The starting design was a 118-residue nanobody, modelled against a type II toxin-antitoxin system RelE/ParE family toxin from Runella. The structures and outcomes described here all came from computation, not from experiment.

Target sequence: MAKARLTKEAREDLENIFFELSEYSDAYAKDWTDDFFHQMELLEKFPHLGKIVAKMQMKSLREILVGKYNVTYAVSEEDILVLAIRHSSLK

Starting nanobody: EVQLVESGGGLVQPGGSLRLSCTASGMIDRISAMGWYRQAPGNQRELAATIYGDGETRYADSVKGRFTISRDKNTVYLQMNSLKPEDTAVYYCHLIAVTSSGRFREYWGQGTQVTVSS

Co-folded model of the target and the binder:
């Protein structure tokens, strides 16, 4: 039963992404944001969906892709903490 | 176009065993999780067991020690031992997969009835 939280830095990333996408299309920005929060809901139910980036003791650092953005998050027992949301060069 | 085909449900006496299976087919880039939810009459659908793509498993407290989930490629199995009347439910295969769009999608089977009755 994981709860997803964003660090201050990740919240700023999310806000910046929304504004940048809105410059291209309000509809696209909305679709991406809806997808982001849908993926967060899935991670709350299934914290280990993301690809392992690093694993230590009782924690793992994991990554999912939302559109062209990598979402990096830490899993510690019952909690998910989103650390960063960065544009991916994966094309 | 992803399809889930379930089998293995039925009627069994308390203390008995059943083995459910579910095969996923279609255009799937990566299976991120497969598992089983169950829904008893009058109740909400609840998670019974999940196996992640890397083999890690998770179980509801009510089935730990009695149910074992396993996966072989696109097929997930649920071995149900020491069955109890409260295990009576429709069991739904559940798949979380990544498609070519790079986003997780959920897929559900049509459900298979498990009835535990003396």
């Amino acid at each position: 039963m994981a709860k997803a939280r964003l660090t201050k830095e990740a919240r700023e990333d999310l806000e910046n992404i929304f504004f940048e996408l809105s410059e291209y299309s309000d509809a696209y920005a909305k679709d991406w944001t809806d997808d982001f929060f849908h993926q967060m809901e899935l991670l709350e139910k299934f914290p280990h969906l993301g690809k392992i980036v690093a694993k230590m003791q009782m924690k793992s650092l994991r990554e999912i892709l939302v559109g062209k953005y990598n979402v990096t998050y830490a899993v510690s027992e019952e909690d998910i903490l989103v650390l960063a949301i960065r544009h991916s060069s994966l094309k | 176009e992803v399809q889930l085909v379930e089998s293995g449900g039925g009627l069994v006496q308390p203390g008995g065993s059943l083995r459910l299976s579910c095969t996923a087919s279609g255009m799937i880039d990566r299976i991120s999780a497969m598992g089983w939810y169950r829904q008893a009459p009058g109740n909400q659908r609840e998670l019974a067991a999940t196996i992640y793509g890397d083999g890690e498993t998770r179980y509801a407290d009510s089935v730990k020690g009695r149910f074992t989930i396993s996966r072989d490629k696109n097929t997930v199995y649920l071995q149900m031992n020491s069955l109890k009347p409260e295990d009576t439910a429709v069991y739904y295969c559940h798949l979380i997969a990544v498609t070519s769009s790079g986003r997780f999608r959920e897929y559900w089977g049509q459900g298979t009835q498990v009835t535990v009755s003396s």

Numbering runs sequentially along each chain and follows no antibody scheme. The nanobody sat over a target loop bearing Phe46, His48 and Leu49. Its framework Tyr37, CDR2 Thr50 and Tyr52, and CDR3 His94 and Ile96 gathered around Phe46. Also in CDR2, Glu56 hydrogen-bonded to the target's His48 and Arg58 to the backbone of Lys45. CDR3 reached an adjoining target helix, where the binder's Arg103 paired with Asp35, Phe104 met Gln39, and Glu106 lay against Leu42.

## Variant 1: F104H

The CDR3 mutation F104H was classed as affinity-enhancing in the prediction. The binder's Phe104 had made a backbone hydrogen bond to the target's Gln39 and rested against Gln39, Leu49 and Ile64. Histidine kept the bond and the Ile64 contact but gave up the other packing, while the binder's Ile96 picked up the target's Leu42. A smaller, more polar ring may have let CDR3 settle more comfortably. This became the best design so far.

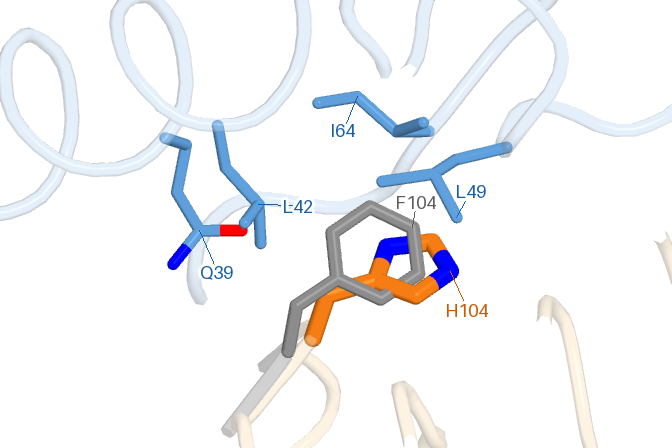
F104H beside the target's Gln39, Leu42, Leu49 and Ile64, with the old side chain in gray, the new one in orange and target residues in blue. Only one of the repeated predictions is pictured each time, with dashes for its possible hydrogen bonds; the description keeps to bonds found in a majority of the models.

## Variant 2: R30W and S32F

For R30W and S32F, both in CDR1, the predicted consequence for complex formation was a large loss. The binder's Arg30 had lain against the target's Lys51 despite their like charges, and Ser32 had only grazed Leu49. The variant could not be placed reliably on the target. The new aromatic rings may have been too bulky for this edge, but their effects could not be separated, and both were dropped.

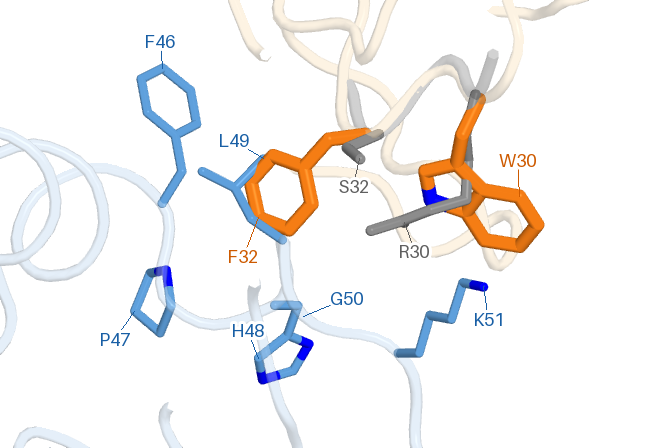
R30W and S32F, overlaid on the earlier design's pose, near the target's Phe46, His48, Leu49 and Lys51.

## Variant 3: I96V and H104R

Introduced into the best design so far, I96V and H104R produced a loss in modelled binding. In CDR3, the shorter Val96 kept the target's Phe46 and Leu49 but no longer reached Leu42. Arg104 traded Ile64 for Leu42 and added a hydrogen bond to Gln39. Elsewhere, the binder's Arg103 and Arg105 formed new salt bridges with the target's Asp31 and Asp35, respectively, while its Thr50 came off Phe46. The added polar contacts apparently did not make up for looser central packing, and neither mutation was kept.

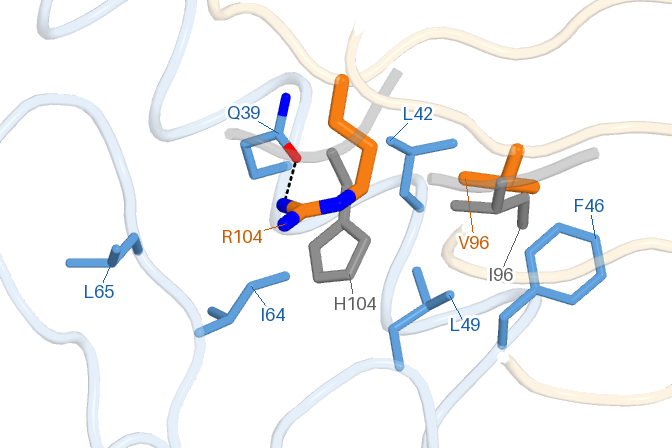
H104R and I96V among the target's Gln39, Leu42, Phe46, Leu49 and Ile64.

## Variant 4: D54G and I96T

The variant with D54G and I96T was expected to bind far more weakly than the best design so far. The binder's Asp54, in CDR2, had only brushed the target's Ile52 and Arg62, whereas Ile96 had nestled among Leu42, Phe46 and Leu49. No dependable binding arrangement emerged. Threonine would bring a hydroxyl into that greasy patch, and glycine could loosen CDR2, so either might have contributed. Both were discarded.

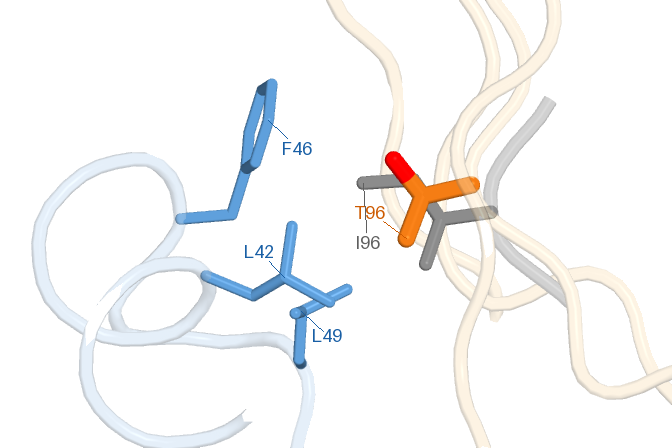
I96T with the target's Leu42, Phe46 and Leu49.

## Variant 5: R58S

With R58S in CDR2, binding held about steady, according to the model. Serine lost the arginine's hydrogen bond to the backbone of the target's Lys45 and found no lasting partner, while the binder's Leu47 came against Phe46. Either the bond was worth little or the new packing offset it. The best design so far retained Arg58.

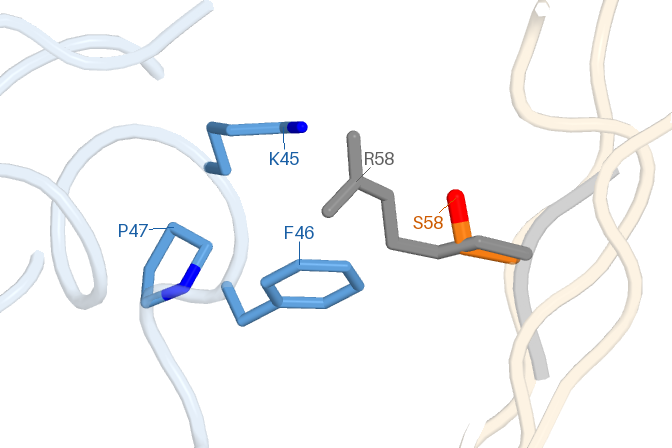
R58S next to the target's Lys45, Phe46 and Pro47.

## Variant 6: R58H and I96R

Together, R58H and I96R were predicted to be strongly affinity-reducing. The model found no convincing placement for the nanobody. Since position 58 had just tolerated losing its bond to the target's Lys45, suspicion fell mainly on Arg96, which would push a long, charged side chain into the hydrophobic patch of Leu42, Phe46 and Leu49. That remained an inference, and neither mutation went forward.

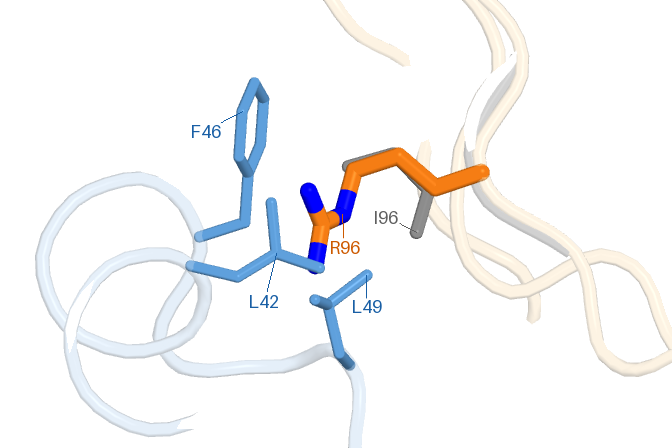
I96R, overlaid on the earlier design's pose, with the target's Leu42, Phe46 and Leu49.

## Variant 7: Y52W and H104I

Pairing Y52W with H104I meant a large computed loss in complex formation. The binder's Tyr52 had spanned the target's Phe46, His48 and Leu49, and His104 had touched Ile64 while bonding to Gln39 through its backbone. The variant's position on the target was too uncertain to read new contacts. Tryptophan might have overfilled the tyrosine's place, or branched, nonpolar isoleucine might have disturbed CDR3. The pair was set aside.

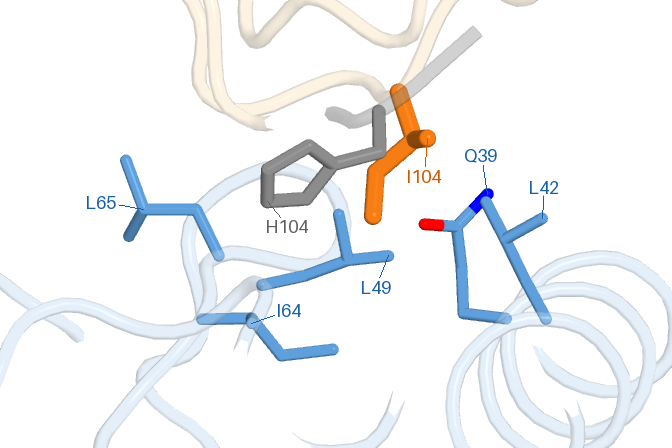
H104I, overlaid on the earlier design's pose, near the target's Gln39, Leu42, Leu49 and Ile64.

## Variant 8: T50V and Y52L

Placed in the best design so far, T50V and Y52L produced a steep fall in predicted binding. Both CDR2 residues had leaned on the target's Phe46, with Tyr52 also covering His48 and Leu49, and without them no trustworthy pose was found. Valine is close to threonine in shape, so losing the broad tyrosine ring seemed the likelier cause, though this variant could not establish it. Both original residues stayed.

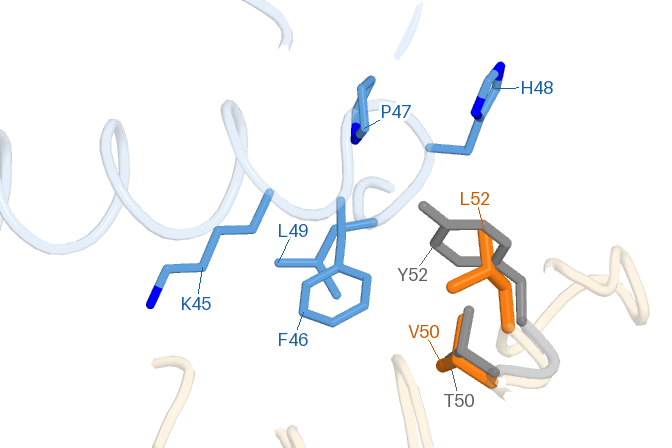
Y52L and T50V beside the target loop containing Phe46, His48 and Leu49.

## Variant 9: E56I and H104N

The E56I and H104N variant was expected to bind more strongly than the best design so far. In CDR2, Ile56 gave up the glutamate's hydrogen bond to the target's His48 but still packed against it. In CDR3, Asn104 let go of Ile64 and kept only the backbone bond to Gln39. The shorter list of contacts did not explain the gain. Isoleucine may have suited the histidine ring, or a small polar residue may have eased the fit at 104. Both mutations were carried forward.

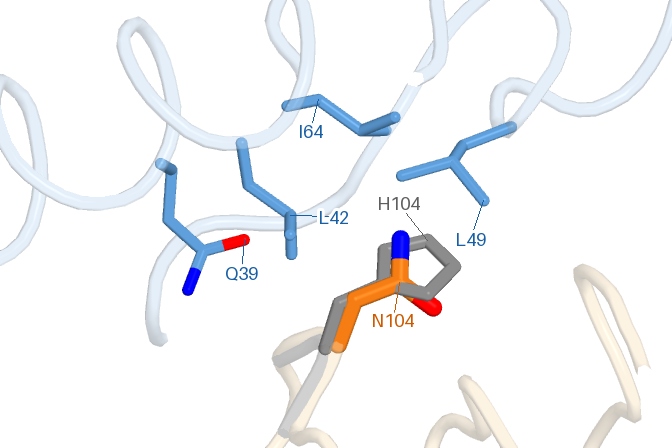
H104N with the target's Gln39, Leu42, Leu49 and Ile64.

## Variant 10: R30H and N104Y

When R30H and N104Y were tried, modelled binding dropped sharply. In the best design so far, Arg30 had hydrogen-bonded to the backbone of the target's Leu49 and lain along Lys51, and histidine held neither contact. Tyr104 kept the Gln39 bond and added packing on Leu49 and Ile64, but the binder's Ser32 lost Leu49 and its Arg58 lost Lys45. The large ring may have shifted the nanobody, although the missing arginine could equally have mattered. Neither mutation was retained.

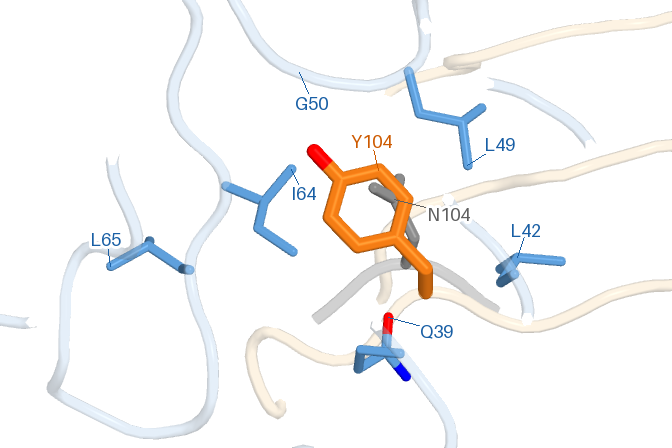
N104Y near the target's Gln39, Leu42, Leu49 and Ile64.

## Variant 11: I96L and R103I

The CDR3 pair I96L and R103I was classed by the model as affinity-reducing. Leu96 touched the same target residues as isoleucine had: Leu42, Phe46 and Leu49. Ile103 lay against Asp35 and Gln39 but could not form the arginine's salt bridge, and the binder's Asn104 now contacted Leu49. Losing the charge partner for Asp35 was the most obvious explanation, though leucine's different shape may also have cost something. The pair was dropped.

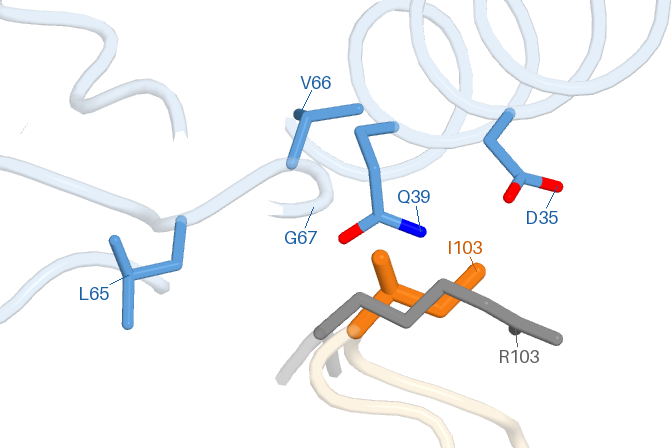
R103I beside the target's Asp35, Gln39 and the Leu65 to Gly67 stretch.

## Variant 12: N104L

For N104L alone, the predicted effect on complex formation was a large loss. Leucine preserved the backbone bond to the target's Gln39 and added packing on Leu49 and Ile64, and the binder's Ser32 gained a hydrogen bond to the Leu49 backbone. The contacts alone would have suggested an improvement. However, phenylalanine and tyrosine at 104 had also reached both Leu49 and Ile64, each in a design that fared worse than its histidine or asparagine counterpart. Filling this space may have strained the fit elsewhere, and Asn104 stayed.

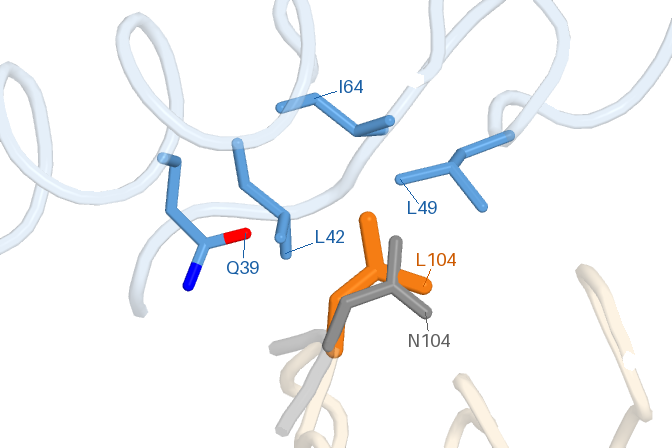
N104L with the target's Gln39, Leu42, Leu49 and Ile64.

## Variant 13: I96Q

Introduced by itself, I96Q produced a severe loss in computed binding. Isoleucine had bridged the target's Leu42, Phe46 and Leu49, and with glutamine there the model gave no credible complex. A polar amide presumably paid heavily for burial among these nonpolar side chains. That reading also fitted the variants carrying threonine or arginine here, and the milder losses in those carrying valine or leucine. Ile96 remained.

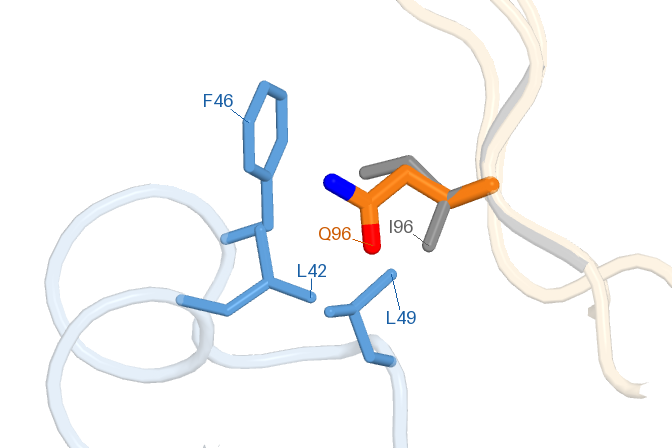
I96Q, overlaid on the earlier design's pose, among the target's Leu42, Phe46 and Leu49.

## Variant 14: Y52N

The Y52N variant was expected to bind much more weakly than the best design so far. Asparagine made a hydrogen bond to the backbone of the target's His48 but surrendered the tyrosine's packing on Phe46, His48 and Leu49. The binder's Asn104 also came into contact with Leu49. The new bond seemed a poor substitute for an aromatic face across the loop, and Tyr52 was kept.

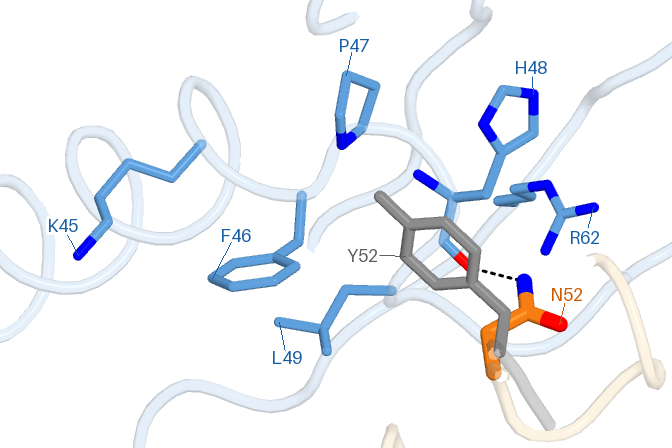
Y52N next to the target's Phe46, His48, Leu49 and Arg62.

## Variant 15: T50G and N104L

With T50G and N104L combined, binding fell steeply in the model. Gly50 lost the threonine's contact with the target's Phe46, and Leu104 again pressed on Leu49 and Ile64 while keeping its Gln39 bond. The binder's Arg30 no longer packed on Lys51, and its Arg58 let go of Lys45. Because N104L had caused a large predicted loss alone, the cost of the glycine could not be judged. Neither was adopted.

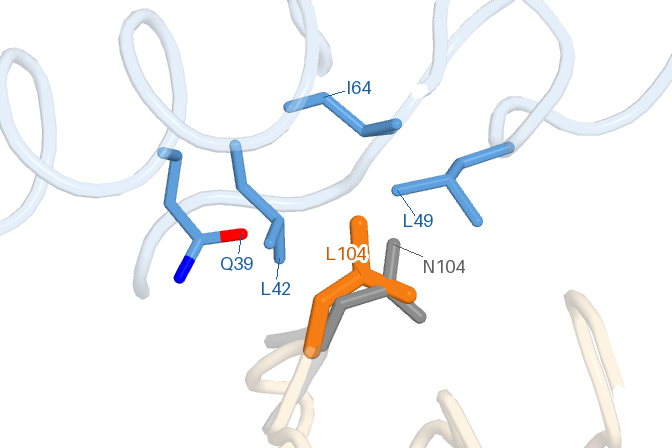
N104L among the target's Gln39, Leu42, Leu49 and Ile64.

## Variant 16: G53S and R103K

In combination, G53S and R103K were predicted to be affinity-enhancing. Position 53 in CDR2 made no persistent target contact as either glycine or serine, and Lys103 in CDR3 kept the arginine's packing and salt bridge with the target's Asp35. These contacts offered no explanation for the gain. Serine might have stiffened CDR2, or lysine might have fitted the helix better. Both mutations were kept.

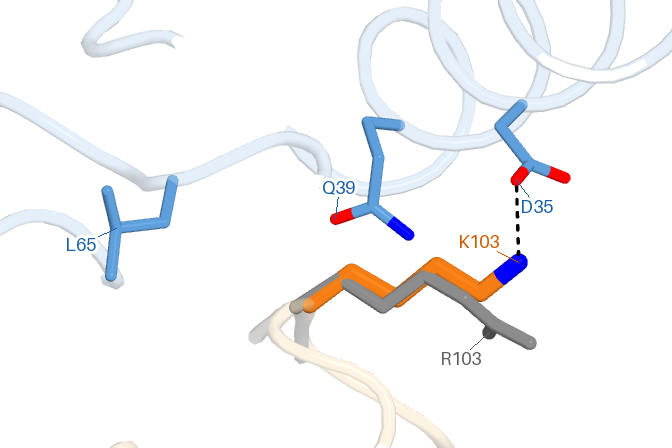
R103K with the target's Asp35, Gln39 and Leu65.

## The final design

Variant 16 was the best overall, differing from the start by G53S, E56I, R103K and F104N. Its interface was modelled with confidence, and its predicted binding was far better than the starting design's.

Final nanobody: EVQLVESGGGLVQPGGSLRLSCTASGMIDRISAMGWYRQAPGNQRELAATIYSDGITRYADSVKGRFTISRDKNTVYLQMNSLKPEDTAVYYCHLIAVTSSGKNREYWGQGTQVTVSS

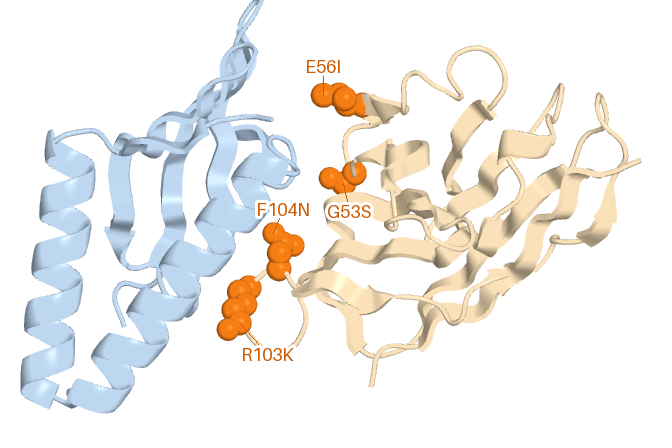
The whole final complex, with the target in pale blue, the binder in pale orange and the side chains that differ from the start as orange spheres.

## What this target wants

The predictions favored close packing around the target's Leu42, Phe46, His48 and Leu49. The binder's Tyr52 and Ile96 had the clearest support, the first as a broad aromatic face and the second as a branched hydrophobic side chain. Tyr37, Thr50 and His94 completed the enclosure of Phe46, though none was tested alone.

Around that centre, the favored design had a positive charge at binder position 103 for the target's Asp35, a small polar residue at 104 with its backbone bonded to Gln39, and isoleucine at 56 against His48. In the final model, the binder's Asp54 and Glu106 also formed salt bridges with the target's Arg62 and Lys45, respectively, while its Arg30 and Gly102 hydrogen-bonded to the backbone at Leu49 and Gly67. Arg58 could give way to serine with little predicted change.

The predictions argued against polar or charged residues at 96, replacing Tyr52, and bulky hydrophobic residues at 104. Less directly, they also disfavored paired aromatics at 30 and 32 and removal of the charge at 103. Extra contacts at the rim were no guarantee of better predicted binding.